# Fitting a minibinder to a Thermotogales acetyltransferase

A phenylalanine on one of the target's helices stands out in this binding site, among aliphatic side chains and near a glycine-rich loop flanked by arginines. The target is a GCN5-related N-acetyltransferase from Thermotogales, and its partner is a helical minibinder of 64 residues.

Target sequence: MRVRVIFFEGGSDLMEKAFEIRRKVFIEEQKVSEEDELDGKDPESLHALLEVNGKYVGVSRIRRIGKGIFKIERVAILKEERGKGYGRFLMKEVERELVSRGAKKLVLNAQIQVKGFYERLGYEVKGEIFYEANIPHVRMEKVVER

Starting binder sequence: MSRVFRMILRAYYIMQIFDYSREEADEFFRNLEEAVKEDPEHEEENRRLLERLKKEFYREMFGE

Here is the predicted structure of the unmutated complex.
């Protein structure tokens, strides 16, 4: 069994594969509007594809938002591939790659009900609750060192 | 679809992709039960959704 994560920039041919996964997960399954999902930031972003035995099954988008500060977004795993450890694997590999790229701090916005999961991964709440699509979120940050 | 209903569905997705352990899932579903109580107007609908998703999750992820 071969499992790996491929990193690429928004101009890559692999971007089509990332969009296929994000459409299935966010637009079709979660009913996120196309306007909200396709926000114009993909060309400037770093992207990750999770490949299992030659098949792309997961994706994430990463944006540099400051010196040594990276925001992790759009984490998705195809429905039929869940329950196999791939979400945690993808997250760990993204974090490792960002450290190698000079990350000092990793950022994500978490729905409040799942913040405990990210706390177990070493993230801390930073700031007050805010609402996105009328759902409460918090910014969470993890300080990382090379 | 109420805010809490949507909140339950989106939170459930995160639990699926991160392969929550049984202990993590137990805590997660308890937290969502508290959210259901915060929307009494839609409580019955939200509770039915939550119970269905809980049964499906434990069956699919833990063989129950």
């Amino acid at each position: 069994m071969r499992v790996r994560v491929i990193f690429f920039e928004g101009g890559s041919d692999l971007m089509e594969k990332a969009f296929e996964i994000r459409r299935k997960v966010f637009i079709e399954e979660q009913k996120v509007s196309e306007e909200d999902e396709l926000d114009g930031k993909d060309p400037e972003s770093l992207h990750a594809l999770l490949e299992v035995n030659g098949k792309y099954v997961g994706v994430s988008r990463i944006r540099r938002i400051g010196k040594g500060i990276f925001k992790i977004e759009r984490v998705a795993i195809l429905k039929e591939e869940r329950g196999k450890g791939y979400g945690r694997f993808l997250m760990k590999e993204v974090e490792r790659e960002l450290v190698s790229r000079g990350a000092k701090k990793l950022v994500l916005n978490a729905q409040i009900q799942v913040k405990g999961f990210y706390e177990r991964l070493g993230y801390e709440v930073k700031g007050e609750i805010f609402y996105e699509a009328n759902i409460p979120h918090v910014r969470m940050e993890k300080v990382v060192e090379r | 679809m109420s805010r809490v209903f949507r909140m339950i569905l989106r939170a459930y997705y995160i639990m699926q992709i991160f392969d929550y352990s049984r202990e993590e899932a137990d805590e997660f579903f308890r937290n969502l039960e508290e959210a259901v109580k915060e929307d009494p107007e839609h409580e019955e609908e939200n509770r039915r959704l939550l119970e269905r998703l809980k049964k499906e999750f434990y069956r699919e992820m833990f063989g129950e």

All structures and binding changes described here are computed, with none measured in the laboratory. Each variant carries one or two swaps in the binder and is compared with the parent, the best design up to that point. Swaps are carried forward only where stated.

## 1. Tyr13 to Phe

Swapping Tyr13 to Phe leaves predicted affinity about the same. From the binder's first helix, tyrosine rests against target Val25, Gln30 and Arg82 and hydrogen bonds to the Val75 backbone. Phenylalanine lacks the hydroxyl and lies against target Glu29 and Gln30, suggesting that the bond is dispensable.

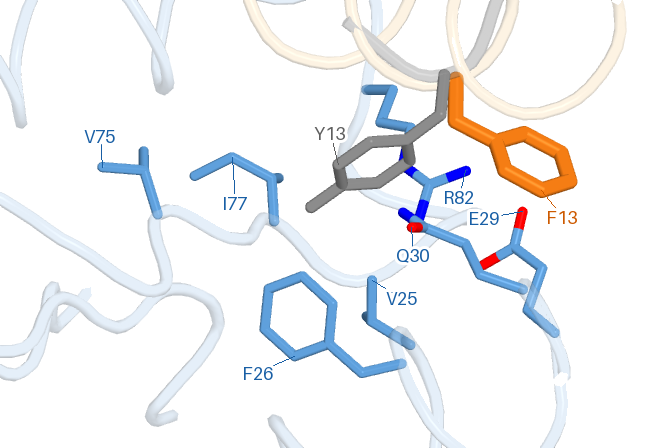
Tyr13 to Phe, with the old side chain gray, the new one orange, and target residues including Glu29, Gln30 and Val75 blue. Dashes in these pictures mark polar contacts in a single prediction; the text follows the consensus of the predictions, so the two can differ.

## 2. Ala11 to Asn

With Ala11 to Asn, predicted affinity falls. This first-helix alanine only grazes target Gln111, Gln113 and Val114. The variant cannot be placed reliably on the target, so a poor fit for the larger, polar amide is only a possible explanation.

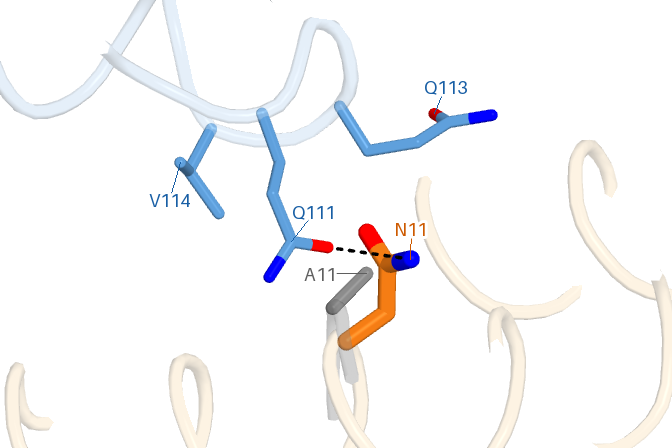
Ala11 to Asn beside target Gln111, Gln113 and Val114.

## 3. Met7 to Leu

The Met7 to Leu variant is predicted to bind worse. Methionine reaches from the first helix to target Gln113, Ile135 and Pro136, while its backbone hydrogen bonds to Gln111. Leucine is also hydrophobic, but its shorter, forked shape may fit less well. No dependable model of the complex emerges to check this.

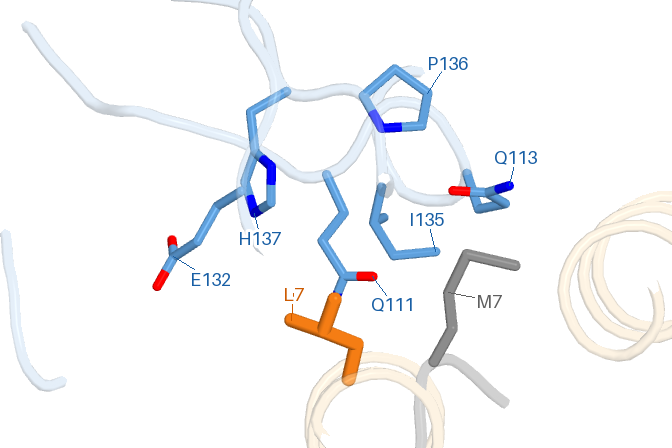
Met7 to Leu near target Gln111, Gln113, Ile135 and Pro136.

## 4. Met7 to Gln

Predicted affinity holds steady with Met7 to Gln. Glutamine preserves the contacts with target Gln111, Ile135 and Pro136 and hydrogen bonds to Gln113. Binder Tyr13 also gains a bond to the target Ile77 backbone. Set beside leucine, this suggests that reach and flexibility matter more here than hydrophobicity.

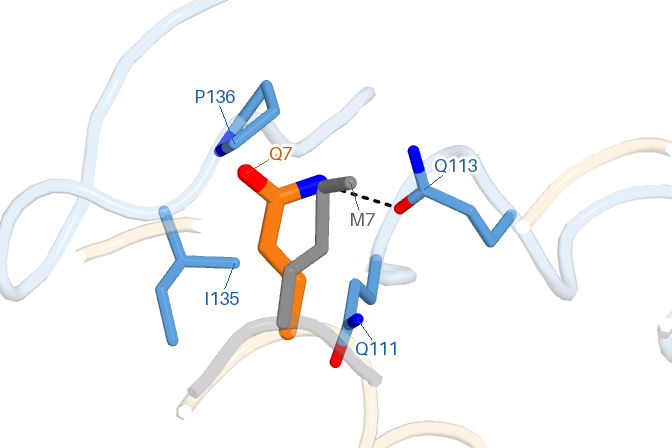
Met7 to Gln among target Gln111, Gln113, Ile135 and Pro136.

## 5. Arg6 to Met and Phe28 to Arg

When Arg6 to Met accompanies Phe28 to Arg, predicted affinity falls. Binder Arg6, on the first helix, only brushes target Ala133 and Ile135, while Phe28, on the second, leans on target Val114. A charge beside that valine could be costly, but the variant's placement is uncertain and either swap may be responsible.

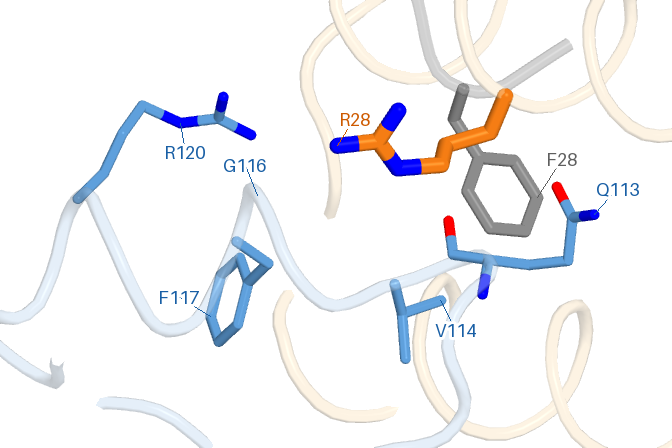
Phe28 to Arg near target Val114, Phe117 and Arg120.

## 6. Met7 to Lys and Ser21 to Glu

The variant combining Met7 to Lys and Ser21 to Glu is predicted to bind far worse. Ser21, in a binder loop, has no consistent target partner, whereas lysine brings a charge to a position facing nonpolar target Ile135 and Pro136. That makes lysine a suspect, though the swaps are not separated and the modelled complex is unreliable.

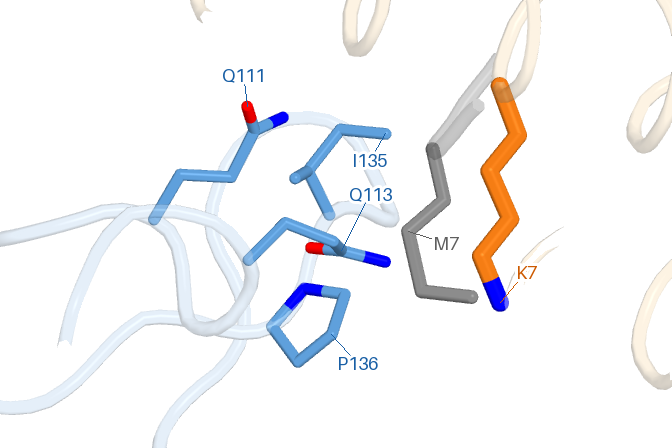
Met7 to Lys with target Gln111, Gln113, Ile135 and Pro136.

## 7. Arg6 to Leu and Tyr13 to Ile

With Arg6 to Leu and Tyr13 to Ile, predicted affinity rises sharply, and this variant becomes the parent. Leucine settles against target Lys31, as does binder Met1. Isoleucine gives up tyrosine's contacts with target Val25, Val75 and Arg82 and sits against Glu29 and Gln30. Between the swaps, binder Arg10 now meets target Gln30 and hydrogen bonds to its backbone.

Removing a positive charge near a lysine and trimming a bulky ring may together seat the first helix better. Neither swap can be credited alone.

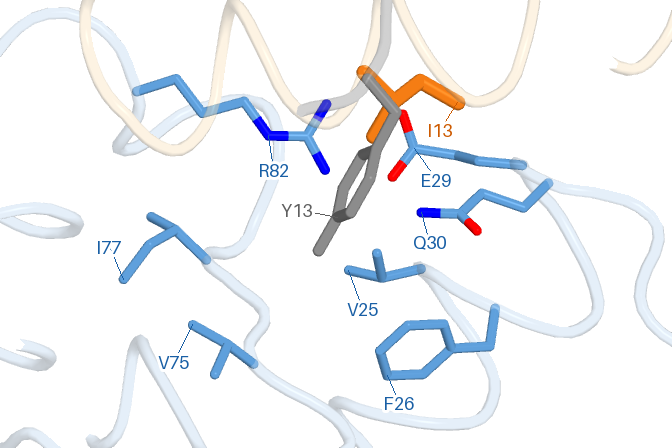
Tyr13 to Ile near target Val25, Glu29, Gln30 and Arg82.

## 8. Arg10 to Met

Predicted affinity falls steeply with Arg10 to Met. Methionine still touches target Gln30 and Ile135 but cannot donate arginine's hydrogen bonds to the Gln30 and Lys31 backbone. Elsewhere, the binder Ala11 backbone gains a bond to target Gln111, and binder Phe18 loses its packing with target Arg88. Since local packing survives, arginine's polar tip appears to anchor the first helix.

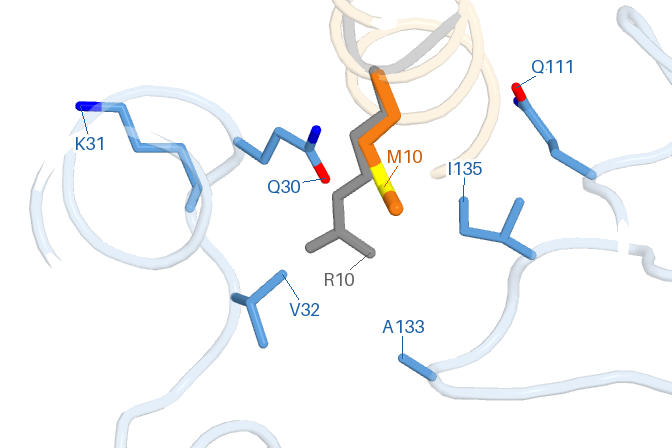
Arg10 to Met beside target Gln30, Lys31 and Ile135.

## 9. Ala11 to Leu and Ile13 to Leu

Pairing Ala11 to Leu with Ile13 to Leu gives a variant predicted to bind much worse. Binder Leu11 presses on target Gln111, Gln113 and Val114, and Leu13 meets target Val25, Phe26 and Gln30. Despite some new backbone bonds, binder Leu6 leaves target Lys31, Met7 leaves target Pro136, and Arg10 loses its bond to the target Gln30 backbone. Added bulk, altered branching or both may displace the helix.

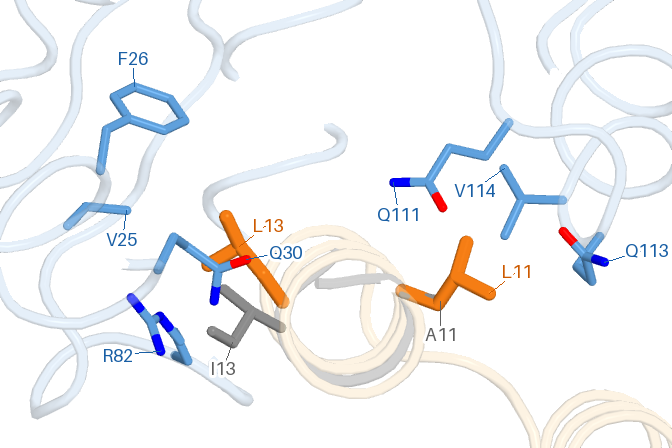
Ala11 to Leu and Ile13 to Leu with target Val25, Phe26, Gln30, Gln111 and Val114.

## 10. Tyr20 to Phe

The Tyr20 to Phe variant is predicted to bind better and becomes the parent. In the loop after the binder's first helix, either ring contacts target Phe117. Binder Phe28 gains packing with target Gln113 and Val114, while Phe18 loses touch with target Tyr118. Dropping the hydroxyl plausibly suits this nonpolar patch, where a polar group would shed water with little compensation.

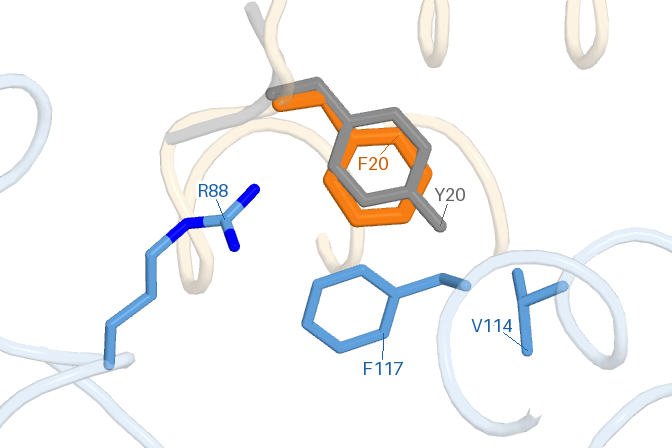
Tyr20 to Phe beside target Arg88, Val114 and Phe117.

## 11. Phe18 to His and Ala35 to Gln

With Phe18 to His and Ala35 to Gln, predicted affinity falls. Phe18 ends the binder's first helix, nestled among target Val75, Gly87, Arg88 and Phe117. Histidine instead meets target Met91, Phe117 and Tyr118, hydrogen bonding to the last, and second-helix Gln35 bonds to target Gln113. These gains may not repay the altered packing and the lost backbone bond between binder Ile17 and target Gly87. Each swap's share is unresolved.

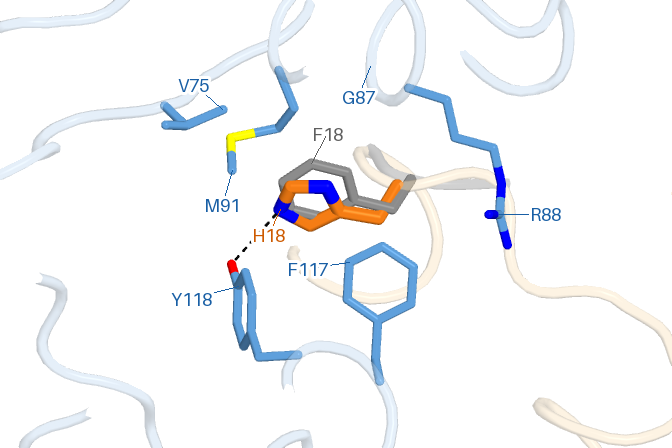
Phe18 to His among target Arg88, Met91, Phe117 and Tyr118.

## 12. Phe18 to Ile and Leu32 to Ser

The variant with Phe18 to Ile and Leu32 to Ser is predicted to bind worse. Isoleucine retains only target Phe117, and serine, on the second helix, scarcely reaches leucine's partner, target Gln113. Binder Ile17 loses its bond to target Gly87, and Glu24 its salt bridge to target Arg88, although binder Glu56 pairs with target Lys79. Reduced packing at either swapped position could explain the decline.

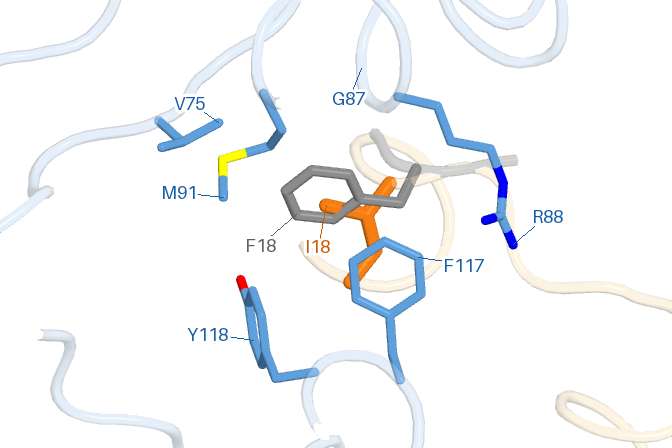
Phe18 to Ile near target Val75, Gly87, Arg88 and Phe117.

## 13. Phe28 to Val

Predicted affinity rises with Phe28 to Val, making this variant the parent. Valine keeps the nonpolar contact with target Val114 and gives up Gln113. Binder Arg3 gains packing with target Tyr131 and Ile135 and a bond to the Asn134 backbone. A compact hydrophobic residue may let the binder settle more comfortably, though the local contacts alone do not explain the gain.

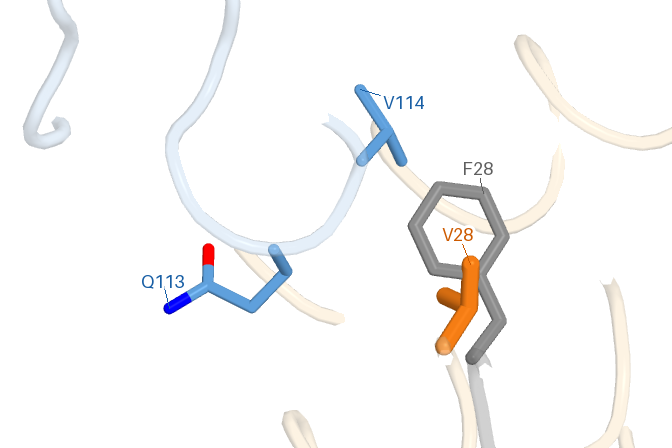
Phe28 to Val beside target Gln113 and Val114.

## 14. Ile17 to Val

Ile17 to Val makes little difference to predicted affinity. Near the end of the first helix, both residues touch target Ile77 and Arg82 and share a main-chain hydrogen bond with Gly87. Isoleucine's extra carbon seems unnecessary for these interactions.

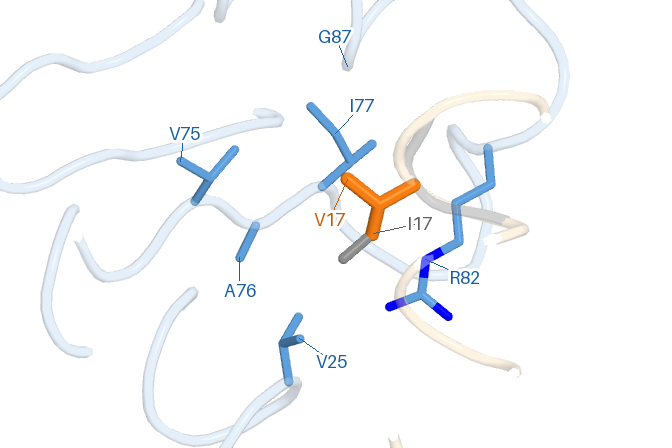
Ile17 to Val with target Ile77, Arg82 and Gly87.

## 15. Arg3 to Met

The Arg3 to Met variant is predicted to bind about as well as the parent. Early in the first helix, methionine forfeits the hydrogen bonds to target Asn134, keeps Tyr131 and Ile135, and adds Pro136. Either those bonds contribute little or the new packing offsets them.

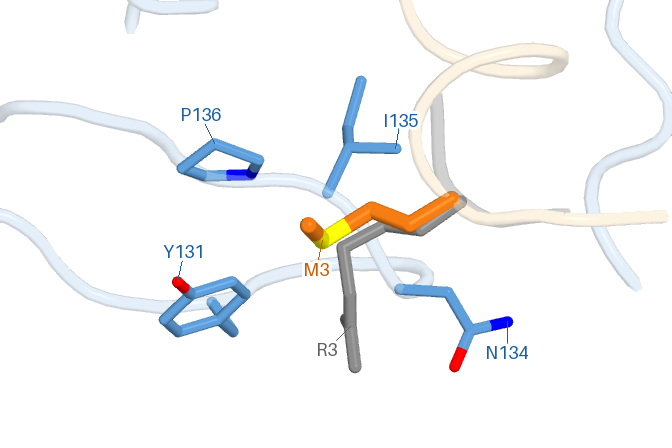
Arg3 to Met near target Tyr131, Asn134, Ile135 and Pro136.

## 16. Phe18 to Thr

Predicted affinity falls with Phe18 to Thr. Threonine reaches target Met91 and Phe117 but loses Val75, Gly87 and Arg88, and distant binder Arg3 also sheds contacts. This lone swap suggests that a small, polar side chain cannot fill the space the ring occupies.

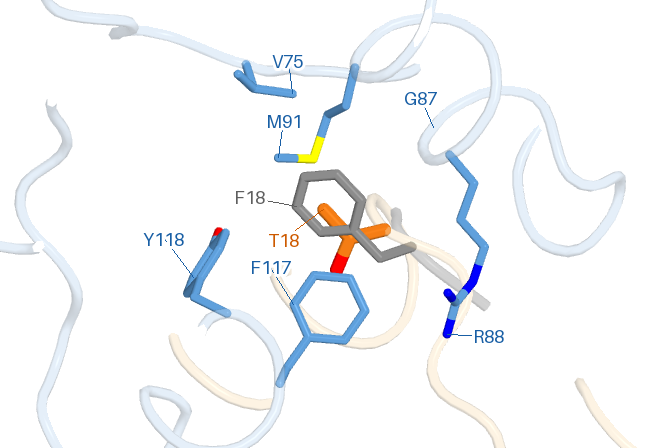
Phe18 to Thr among target Val75, Arg88, Met91 and Phe117.

## 17. Arg3 to Thr

With Arg3 to Thr, predicted affinity is essentially unchanged. Threonine simply rests on target Asn134, without arginine's hydrogen bonds or its reach to Tyr131 and Ile135. Binder Arg10 also loses a bond to the target Ala133 backbone. Together with methionine, this implies that position 3 contributes less than its contacts suggest.

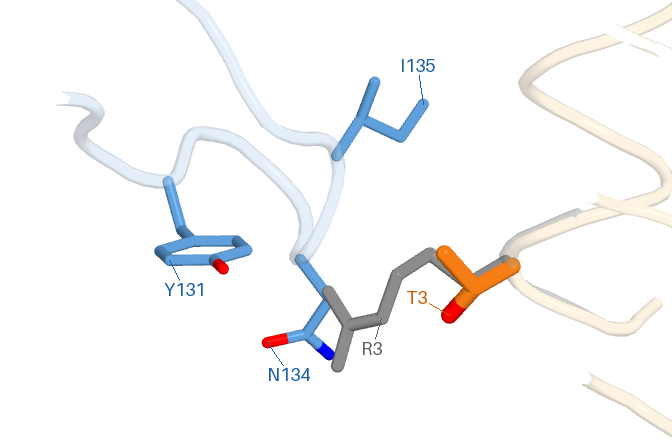
Arg3 to Thr beside target Tyr131, Asn134 and Ile135.

## 18. Phe18 to Tyr

Predicted affinity stays level with Phe18 to Tyr. Tyrosine preserves the packing with target Val75, Gly87, Arg88, Met91 and Phe117, keeps its own backbone bonded to Arg88, and adds Tyr118. Given the histidine, isoleucine and threonine variants, a six-membered aromatic ring appears to be the useful feature.

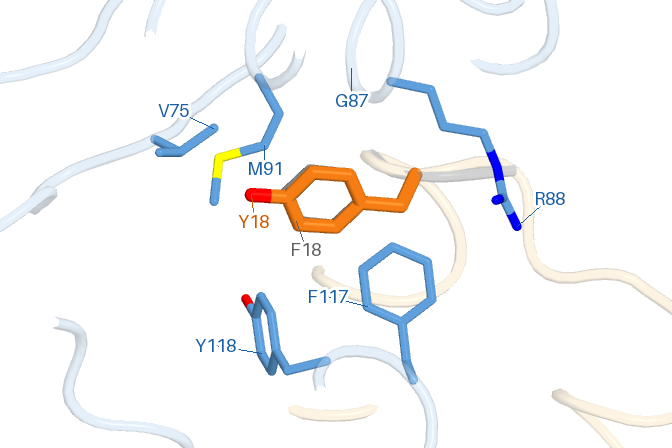
Phe18 to Tyr among target Val75, Met91, Phe117 and Tyr118.

## 19. Asp19 to Gln

The Asp19 to Gln variant roughly matches the parent in predicted affinity. From the binder loop, either side chain lies against target Gly83 and hydrogen bonds to the Gly83 and Gly85 backbone. A neutral amide apparently serves as well as a carboxylate.

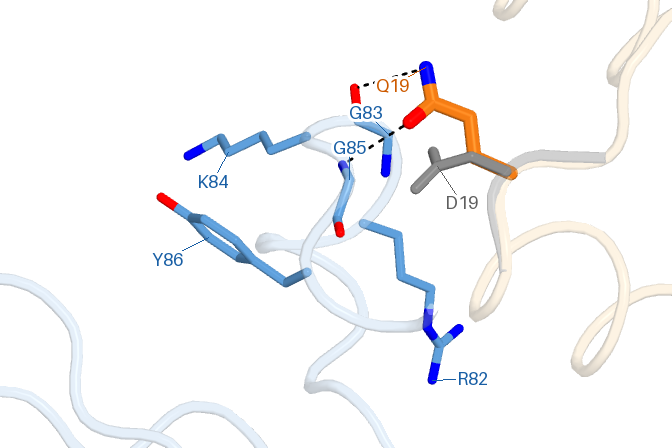
Asp19 to Gln beside target Gly83, Lys84 and Gly85.

## The resulting design

The best design is variant 13, which carries Arg6 to Leu, Tyr13 to Ile, Tyr20 to Phe and Phe28 to Val. It is predicted to bind far better than the start, with a confidently modelled interface.

Final binder sequence: MSRVFLMILRAYIIMQIFDFSREEADEVFRNLEEAVKEDPEHEEENRRLLERLKKEFYREMFGE

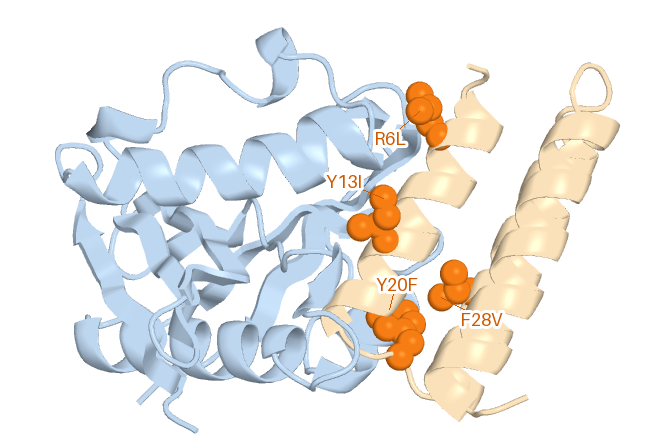
The final complex, with the target pale blue, the binder pale orange and side chains that differ from the start as orange spheres.

## What this target wants from a binder

The predictions favor two anchors on the binder's first helix: arginine at position 10, bonding to the backbone of target Gln30 and Lys31, and phenylalanine or tyrosine at 18, lying among target Val75, Met91 and Phe117. Against the target's Val114 and Phe117 patch, they prefer phenylalanine at binder position 20 and compact valine at 28. Leucine at 6 and isoleucine at 13 are favored as a pair.

Binder position 7 appears to suit a long, flexible, uncharged side chain. Position 17 accepts isoleucine or valine, 19 accepts aspartate or glutamine facing the target's glycine-rich loop, and 3 tolerates varied chemistry.

The predictions argue against removing the polar tip at binder position 10, shrinking the ring at 18, or placing leucine at 7 or asparagine at 11. Positive charge at 7 or 28 and leucine at 11 or 13 also look unfavorable, though that evidence comes only from paired swaps.